Single-residue variants of a minibinder designed against a death-on-curing family toxin

Target, a type II toxin-antitoxin system death-on-curing family toxin from Acidobacteriota: MATEEVYYLSYVEAVLRHIELMRLLGETRFGVSDRSLIESALARPQQAARYEGADLIRQAATLCFGMIKNHPWIGGNKRTATTIIDEFLFRNGIELMITIKENIEMVLAVESDRWEQTRSRLGYANIRRKKYDQWFHTFAAL

Starting binder, 63 residues: MTYKEKLMEAFKRFGENVGGLTEEQKAEALRRAAEIIAEVEDDDPSQDVMFQFLIVAFKIRAR

The predicted pose of the binder on its target:
Amino acid sequence: MATEEVYYLSYVEAVLRHIELMRLLGETRFGVSDRSLIESALARPQQAARYEGADLIRQAATLCFGMIKNHPWIGGNKRTATTIIDEFLFRNGIELMITIKENIEMVLAVESDRWEQTRSRLGYANIRRKKYDQWFHTFAAL
Amino acid sequence: MTYKEKLMEAFKRFGENVGGLTEEQKAEALRRAAEIIAEVEDDDPSQDVMFQFLIVAFKIRAR
């Protein structure tokens, strides 16, 4: 039984974050490629919770997977996915402390389904101090 | 300017452009930027470093 209600990002929130991120990075090619794919990716966390009993870390992993593998954005799919899962975890009380290189390696591992090499490189979440080991093991099982 | 000095100038500009930050939050973002810059290597791509800063700024805003 879940003891806390989970916050889930809406389609509008995801699109606004994508646009803001791309503009701030100076990108010229960005936007929604397929709304249905974005909505499908955003539905994965709650569906995993409902049908698989997935915890927050597994929910973030499947959200990331949907945002990367299906390429729902015109550009910046990896960076947008990273931003969205980081926000999802943060709003739900989990902060990952990782370097830029580790973040890129995590996203590439999601894309390639190779998680074992990222296990030793995940940083520790200092704010709220939740679930570093669980985050790592969840991505390793994908 | 040095690479790190160019990055700090870019961080100041990005802090103003993120929107929704109080002056205290902007100051915190810049303190975190200094920590990021301290660990930057000369061959780190500037876009990856700027992305890390934006993630930090977004979290500060969300508090």

The site on the target was largely helical. It offered nonpolar surface at Leu21, Leu24, Leu25, Phe90, Ile100 and Ile104, together with Thr82, Thr83 and charged residues including Arg17, Glu20, Arg79, Asp86, Glu95 and Lys101. The starting binder met it mainly through helix 3. All structures and binding outcomes here were predictions, with no experimental measurements behind them. Each design carried one replacement in the binder and was compared with its parent, the best design up to that point.

1. Lysine 59 to arginine was predicted to render the binder more potent. In helix 3, Lys59 had formed a salt bridge with target Asp86 and rested against Phe90 and Glu95. Arg59 kept the Asp86 and Phe90 contacts and also paired with Glu95, probably because its broad guanidinium group could span neighbouring carboxylates. Elsewhere, binder Phe51 reached target Ile104, and binder Gln47 lost a hydrogen bond to the backbone of target Leu25. This design became the parent.

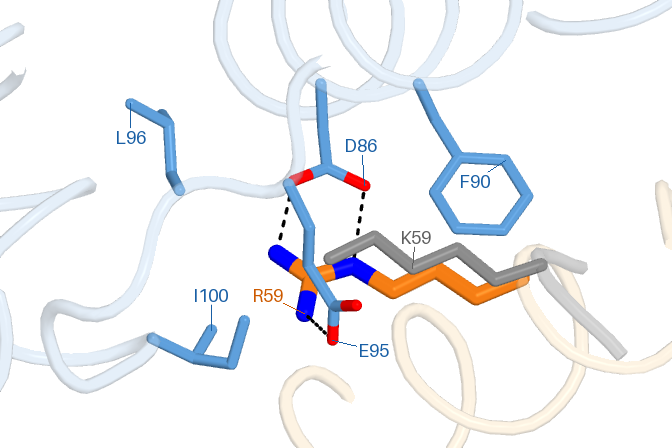
Lysine 59 (gray) to arginine (orange), with target residues including Asp86, Phe90 and Glu95 in blue. These views use one predicted model apiece and draw its polar contacts as dashes; the text goes by what most predictions agree on, which may be fewer bonds.

2. Our calculations indicated that phenylalanine 58 to valine strongly disfavored complex formation. In the parent, this helix 3 ring lay against target Arg17, Glu20, Leu24 and Thr83, whereas the variant could not be placed reliably on the target. Valine was probably too short to cover the same surface. Phe58 was retained.

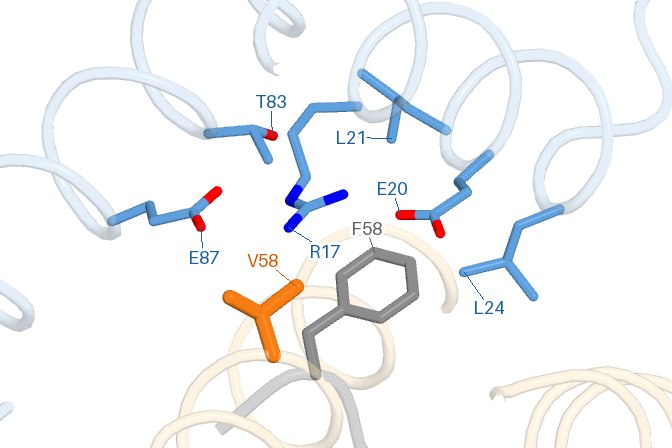
Phenylalanine 58 to valine, with target Arg17, Glu20, Leu24 and Thr83.

3. For binding to the target, phenylalanine 14 to histidine was predicted to be highly detrimental. Phe14, in helix 1, only grazed target Leu24, yet the variant had no well-defined binding mode. So slight a contact did not explain the loss, although a polar imidazole may have been poorly suited to nonpolar surroundings. The parent was kept.

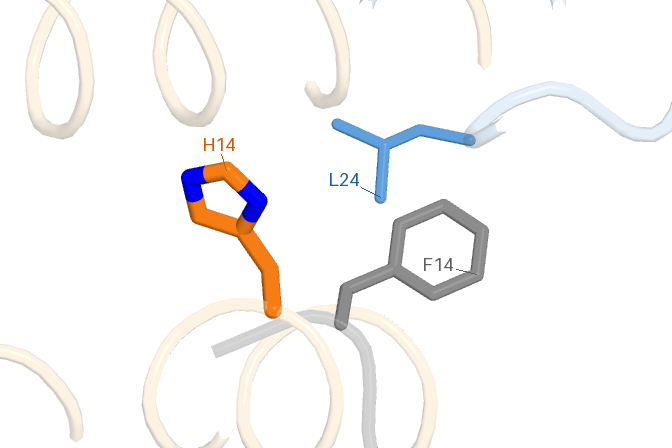
Phenylalanine 14 to histidine, superimposed on the parent's pose beside target Leu24.

4. Isoleucine 55 to lysine was flagged for a large predicted loss of affinity. Ile55, midway along helix 3, had contacted target Thr83 and Ile100, and no dependable complex emerged with lysine. The replacement presumably put a charge where the interface would have shielded it from water. It was not carried forward.

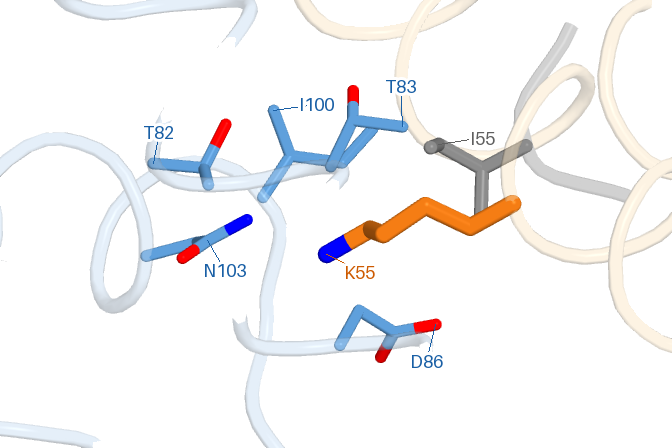
Isoleucine 55 to lysine, with target Thr83, Asp86 and Ile100.

5. Predicted affinity for the arginine 59 to glutamate variant fell sharply. Arg59 had paired with target Asp86 and Glu95, so a carboxylate here would be expected to turn attraction into repulsion. The variant's placement was too uncertain to confirm this, and Arg59 stayed.

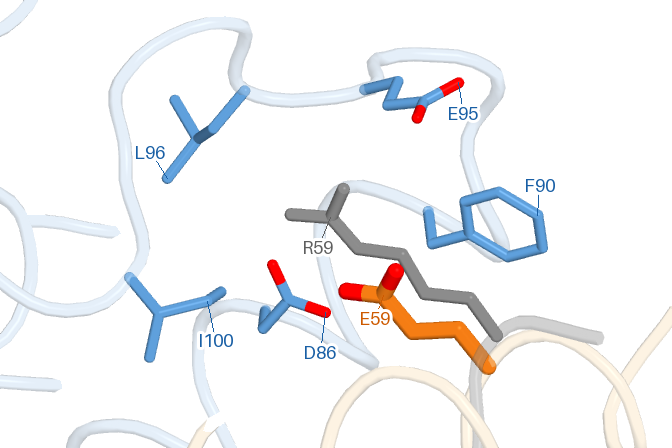
Arginine 59 to glutamate, overlaid on the parent's pose, with target Asp86, Phe90 and Glu95.

6. Arginine 59 to proline rendered the binder far less potent in the predictions. No convincing bound arrangement was found. Proline could not supply the salt bridges to target Asp86 and Glu95 and, lacking a backbone amide hydrogen, may also have distorted the end of helix 3. The parent was unchanged.

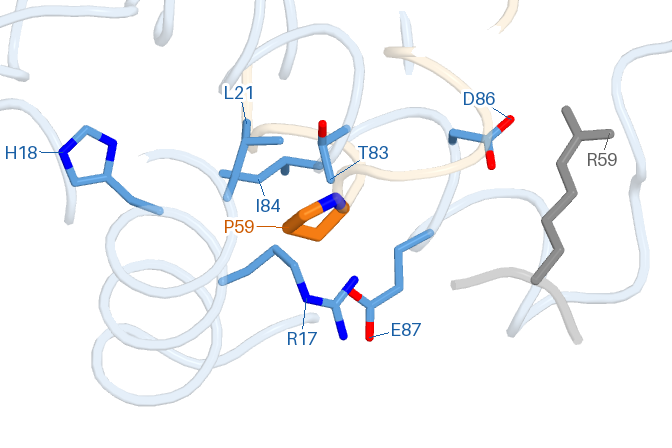
Arginine 59 to proline, with target Arg17, Leu21, Thr83 and Asp86.

7. Our calculations indicated that glutamine 47 to aspartate was roughly neutral toward complex formation. Gln47, early in helix 3, made only glancing contact with target Leu25 and Arg79, and Asp47 merely brushed Arg79. The new negative charge formed no salt bridge with that arginine, which suggested a peripheral position. Gln47 was kept.

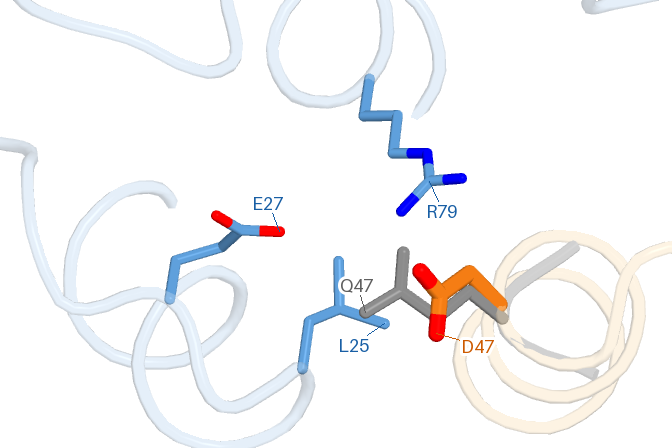
Glutamine 47 to aspartate, with target Leu25, Glu27 and Arg79.

8. For predicted binding, isoleucine 55 to valine was severely detrimental. Ile55 had rested on target Thr83 and Ile100, but the variant gave no trustworthy complex. Valine is also nonpolar and branched, and is just one methylene group smaller, so the position appeared to need the reach of isoleucine as well as its hydrophobicity. The replacement was dropped.

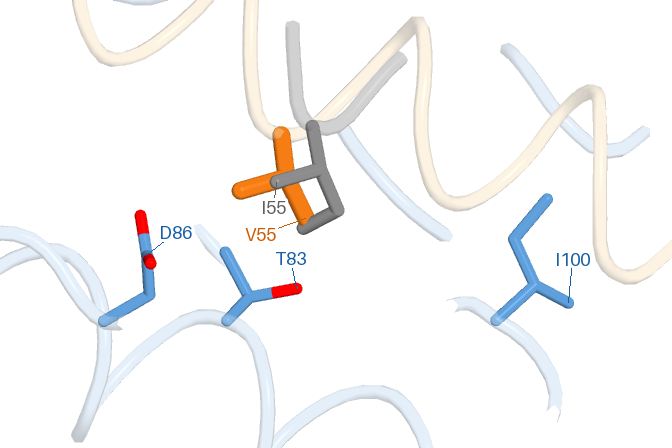
Isoleucine 55 to valine, with target Thr83, Asp86 and Ile100.

9. Phenylalanine 51 to valine was flagged for a large predicted gain in affinity. From helix 3, Phe51 had touched target Leu21, Arg79, Thr82, Ile100 and Ile104, whereas Val51 sat against Leu25 and Arg79. Binder loop residues Glu41 and Asp43 gained salt bridges to target Lys101, and binder Phe14 reached target Leu25. Binder Asp48 lost its salt bridge to target Arg79, and binder Ile55 its contact with target Ile100. The smaller side chain may have let the binder settle differently across the site. This design, carrying Val51 and Arg59, became the parent.

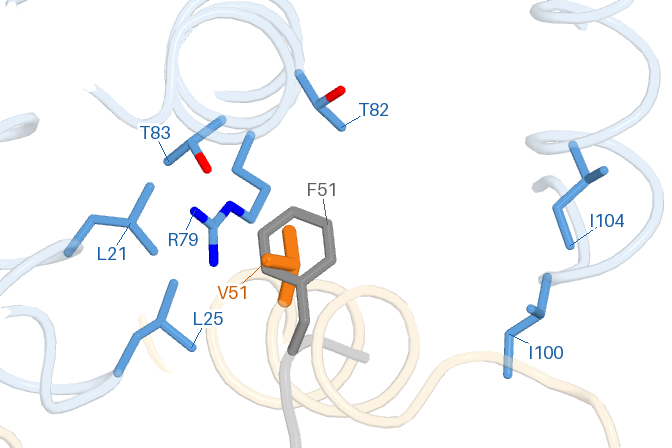
Phenylalanine 51 to valine, with target Leu21, Leu25, Arg79, Thr82, Ile100 and Ile104.

10. Predicted affinity for the phenylalanine 58 to tyrosine variant went down. Tyr58 preserved the contacts with target Arg17, Glu20 and Thr83 and added a hydrogen bond to Glu20, but both it and binder Val18 lost touch with target Leu24. Binder Gln47 moved its hydrogen bond from target Arg79 to Glu27 while resting against Arg79, and binder Asp48 regained its salt bridge to that arginine. The added polar contacts apparently did not make up for the nonpolar packing lost at Leu24. Phe58 remained.

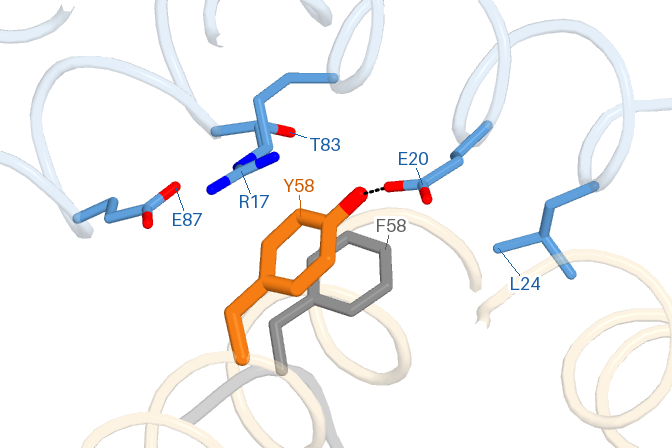
Phenylalanine 58 to tyrosine, with target Arg17, Glu20, Leu24 and Thr83.

11. For binding to the target, valine 51 to glutamate was computed to be strongly detrimental. Val51 had contacted target Leu25 and Arg79, and the variant could not be positioned with any certainty. Although glutamate can pair with arginine, the cost of burying a charge beside Leu25 probably dominated. Val51 was retained.

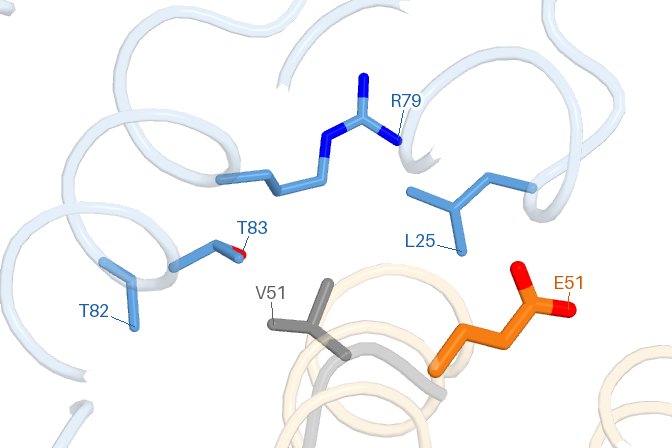
Valine 51 to glutamate, superimposed on the parent's pose, with target Leu25, Arg79, Thr82 and Thr83.

12. Arginine 59 to tyrosine was predicted to render the binder much less potent. In this parent, Arg59 bridged target Asp86 and Glu95, lay against Phe90 and donated a hydrogen bond to the backbone of Leu96. The variant yielded no reliable complex. An aromatic ring might have suited Phe90, but it presumably could not stand in for the positive charge. Arg59 was kept.

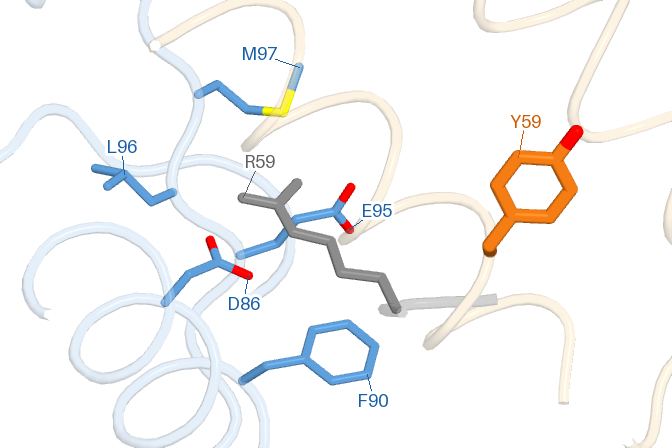
Arginine 59 to tyrosine, overlaid on the parent's pose, with target Asp86, Phe90, Glu95 and Leu96.

13. Our calculations indicated that phenylalanine 14 to valine strongly favored complex formation. Phe14 had contacted target Leu24 and Leu25. Val14 kept only Leu24, while binder Met50 came into contact with Leu25. This modest exchange did not fully explain the size of the gain, but together with the histidine result it suggested that the position preferred a compact, nonpolar side chain. Val14 joined Val51 and Arg59 in the new parent.

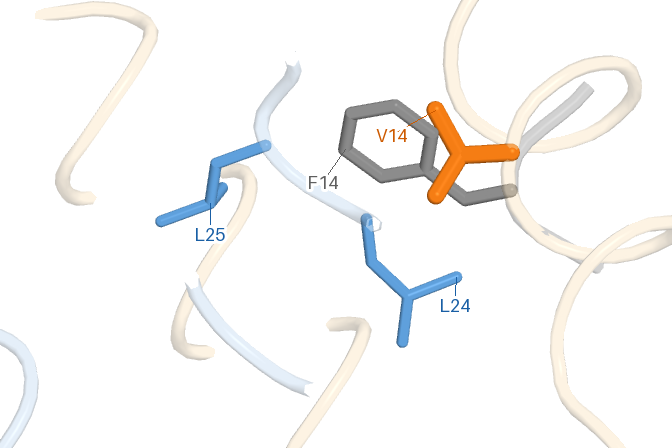
Phenylalanine 14 to valine, with target Leu24 and Leu25.

14. Leucine 54 to lysine was flagged for a steep loss of computed affinity. Leu54, in helix 3, had covered target Leu24 and Leu25, and the variant's binding mode was unresolved. These leucines offered no partner for an ammonium group, which likely made lysine costly to bury. The parent stood.

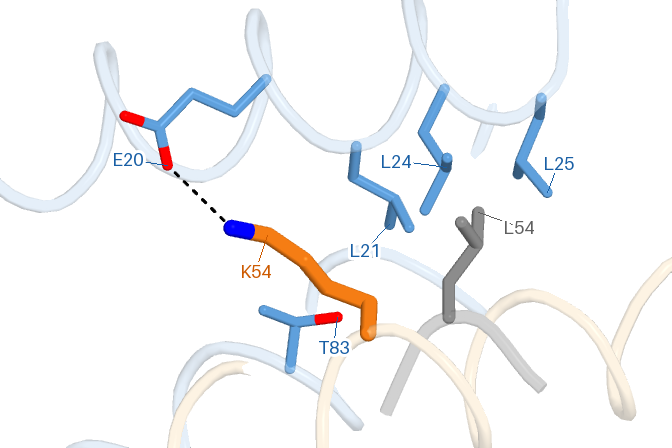
Leucine 54 to lysine, with target Glu20, Leu21, Leu24 and Leu25.

15. Predicted affinity for the glutamine 47 to asparagine variant stayed about the same. The hydrogen bond from Gln47 to target Arg79 gave way to simple packing by the shorter Asn47, while binder Asp48 formed a salt bridge with Arg79. These changes may have offset one another, or may each have mattered little. The replacement was not adopted.

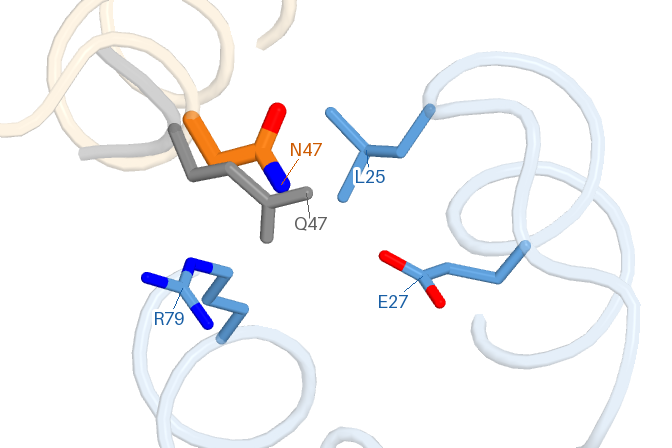
Glutamine 47 to asparagine, with target Leu25, Glu27 and Arg79.

16. Glutamine 52 to alanine rendered the modelled binder far less potent. Gln52, in helix 3, had lain against target Ile100, and no credible placement was obtained with alanine. Glutamine can pack through its methylene groups despite its polar tip, and a methyl group probably fell short of Ile100, although this contact alone may not account for so large a loss. Gln52 stayed.

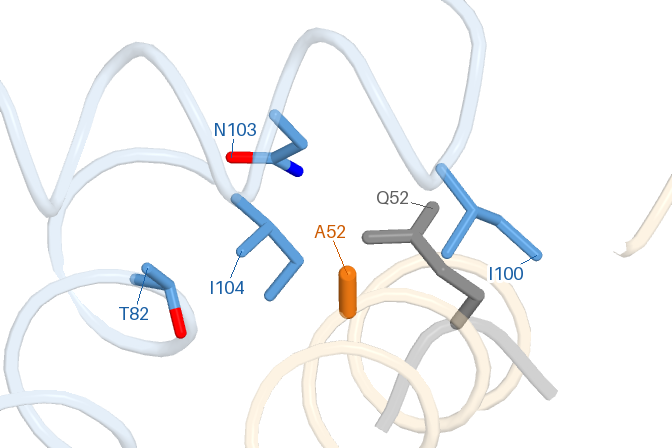
Glutamine 52 to alanine, with target Thr82, Ile100, Asn103 and Ile104.

17. Our calculations indicated that glutamate 41 to aspartate was essentially neutral toward complex formation. Both side chains formed a salt bridge from the binder loop to target Lys101, and in the variant binder Gln47 also gained a hydrogen bond to the backbone of target Leu25. The loop seemed able to accommodate a shorter side chain of the same charge. Glu41 was retained.

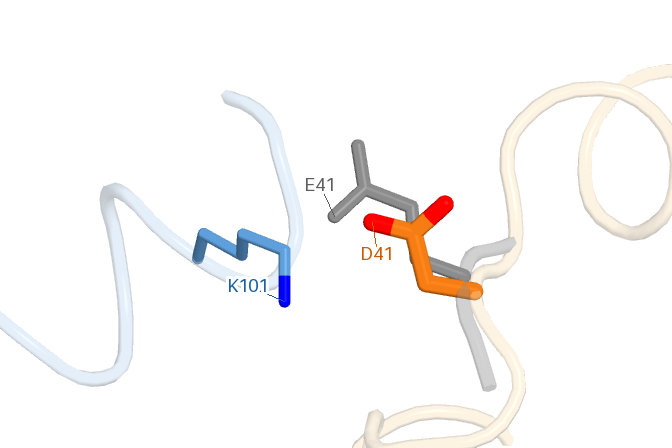
Glutamate 41 to aspartate, with target Lys101.

The best design overall was design 13, which combined lysine 59 to arginine, phenylalanine 51 to valine and phenylalanine 14 to valine. Its predicted binding was far better than that of the starting binder, and its interface was modelled with confidence.

Final sequence: MTYKEKLMEAFKRVGENVGGLTEEQKAEALRRAAEIIAEVEDDDPSQDVMVQFLIVAFRIRAR

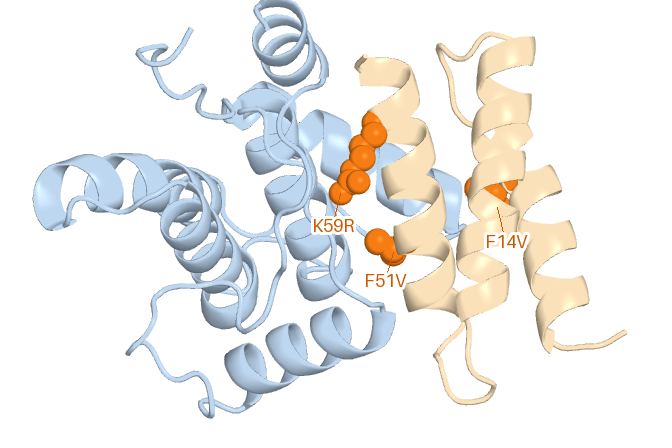
The final complex, with the target in pale blue, the binder in pale orange and the replaced side chains Val14, Val51 and Arg59 as orange spheres.

Against this target, the predictions favored an interface carried by binder helix 3, with nonpolar side chains of the appropriate size. Leu54 covered target Leu24 and Leu25, Ile55 lay over target Thr82, Thr83 and Asp86, and Phe58 spanned target Arg17, Glu20, Leu24 and Thr83. Binder Gln52 supplied the reach to target Ile100. At binder positions 14 and 51, compact valine was preferred to phenylalanine. Around this core, the predictions favored complementary charge, above all arginine at binder position 59 facing target Asp86 and Glu95. The best design also set its acidic loop residues Glu41, Asp43 and Asp44 against target Lys101. Binder position 41 accepted either acid, and position 47 accepted glutamine, asparagine or aspartate.

The predictions argued against glutamate at binder position 51, lysine at 54 or 55, histidine at 14, and glutamate, proline or tyrosine at 59. They also disfavored shortening the side chains at 52, 55 and 58, or adding a hydroxyl to the ring at 58, even though it gained a hydrogen bond.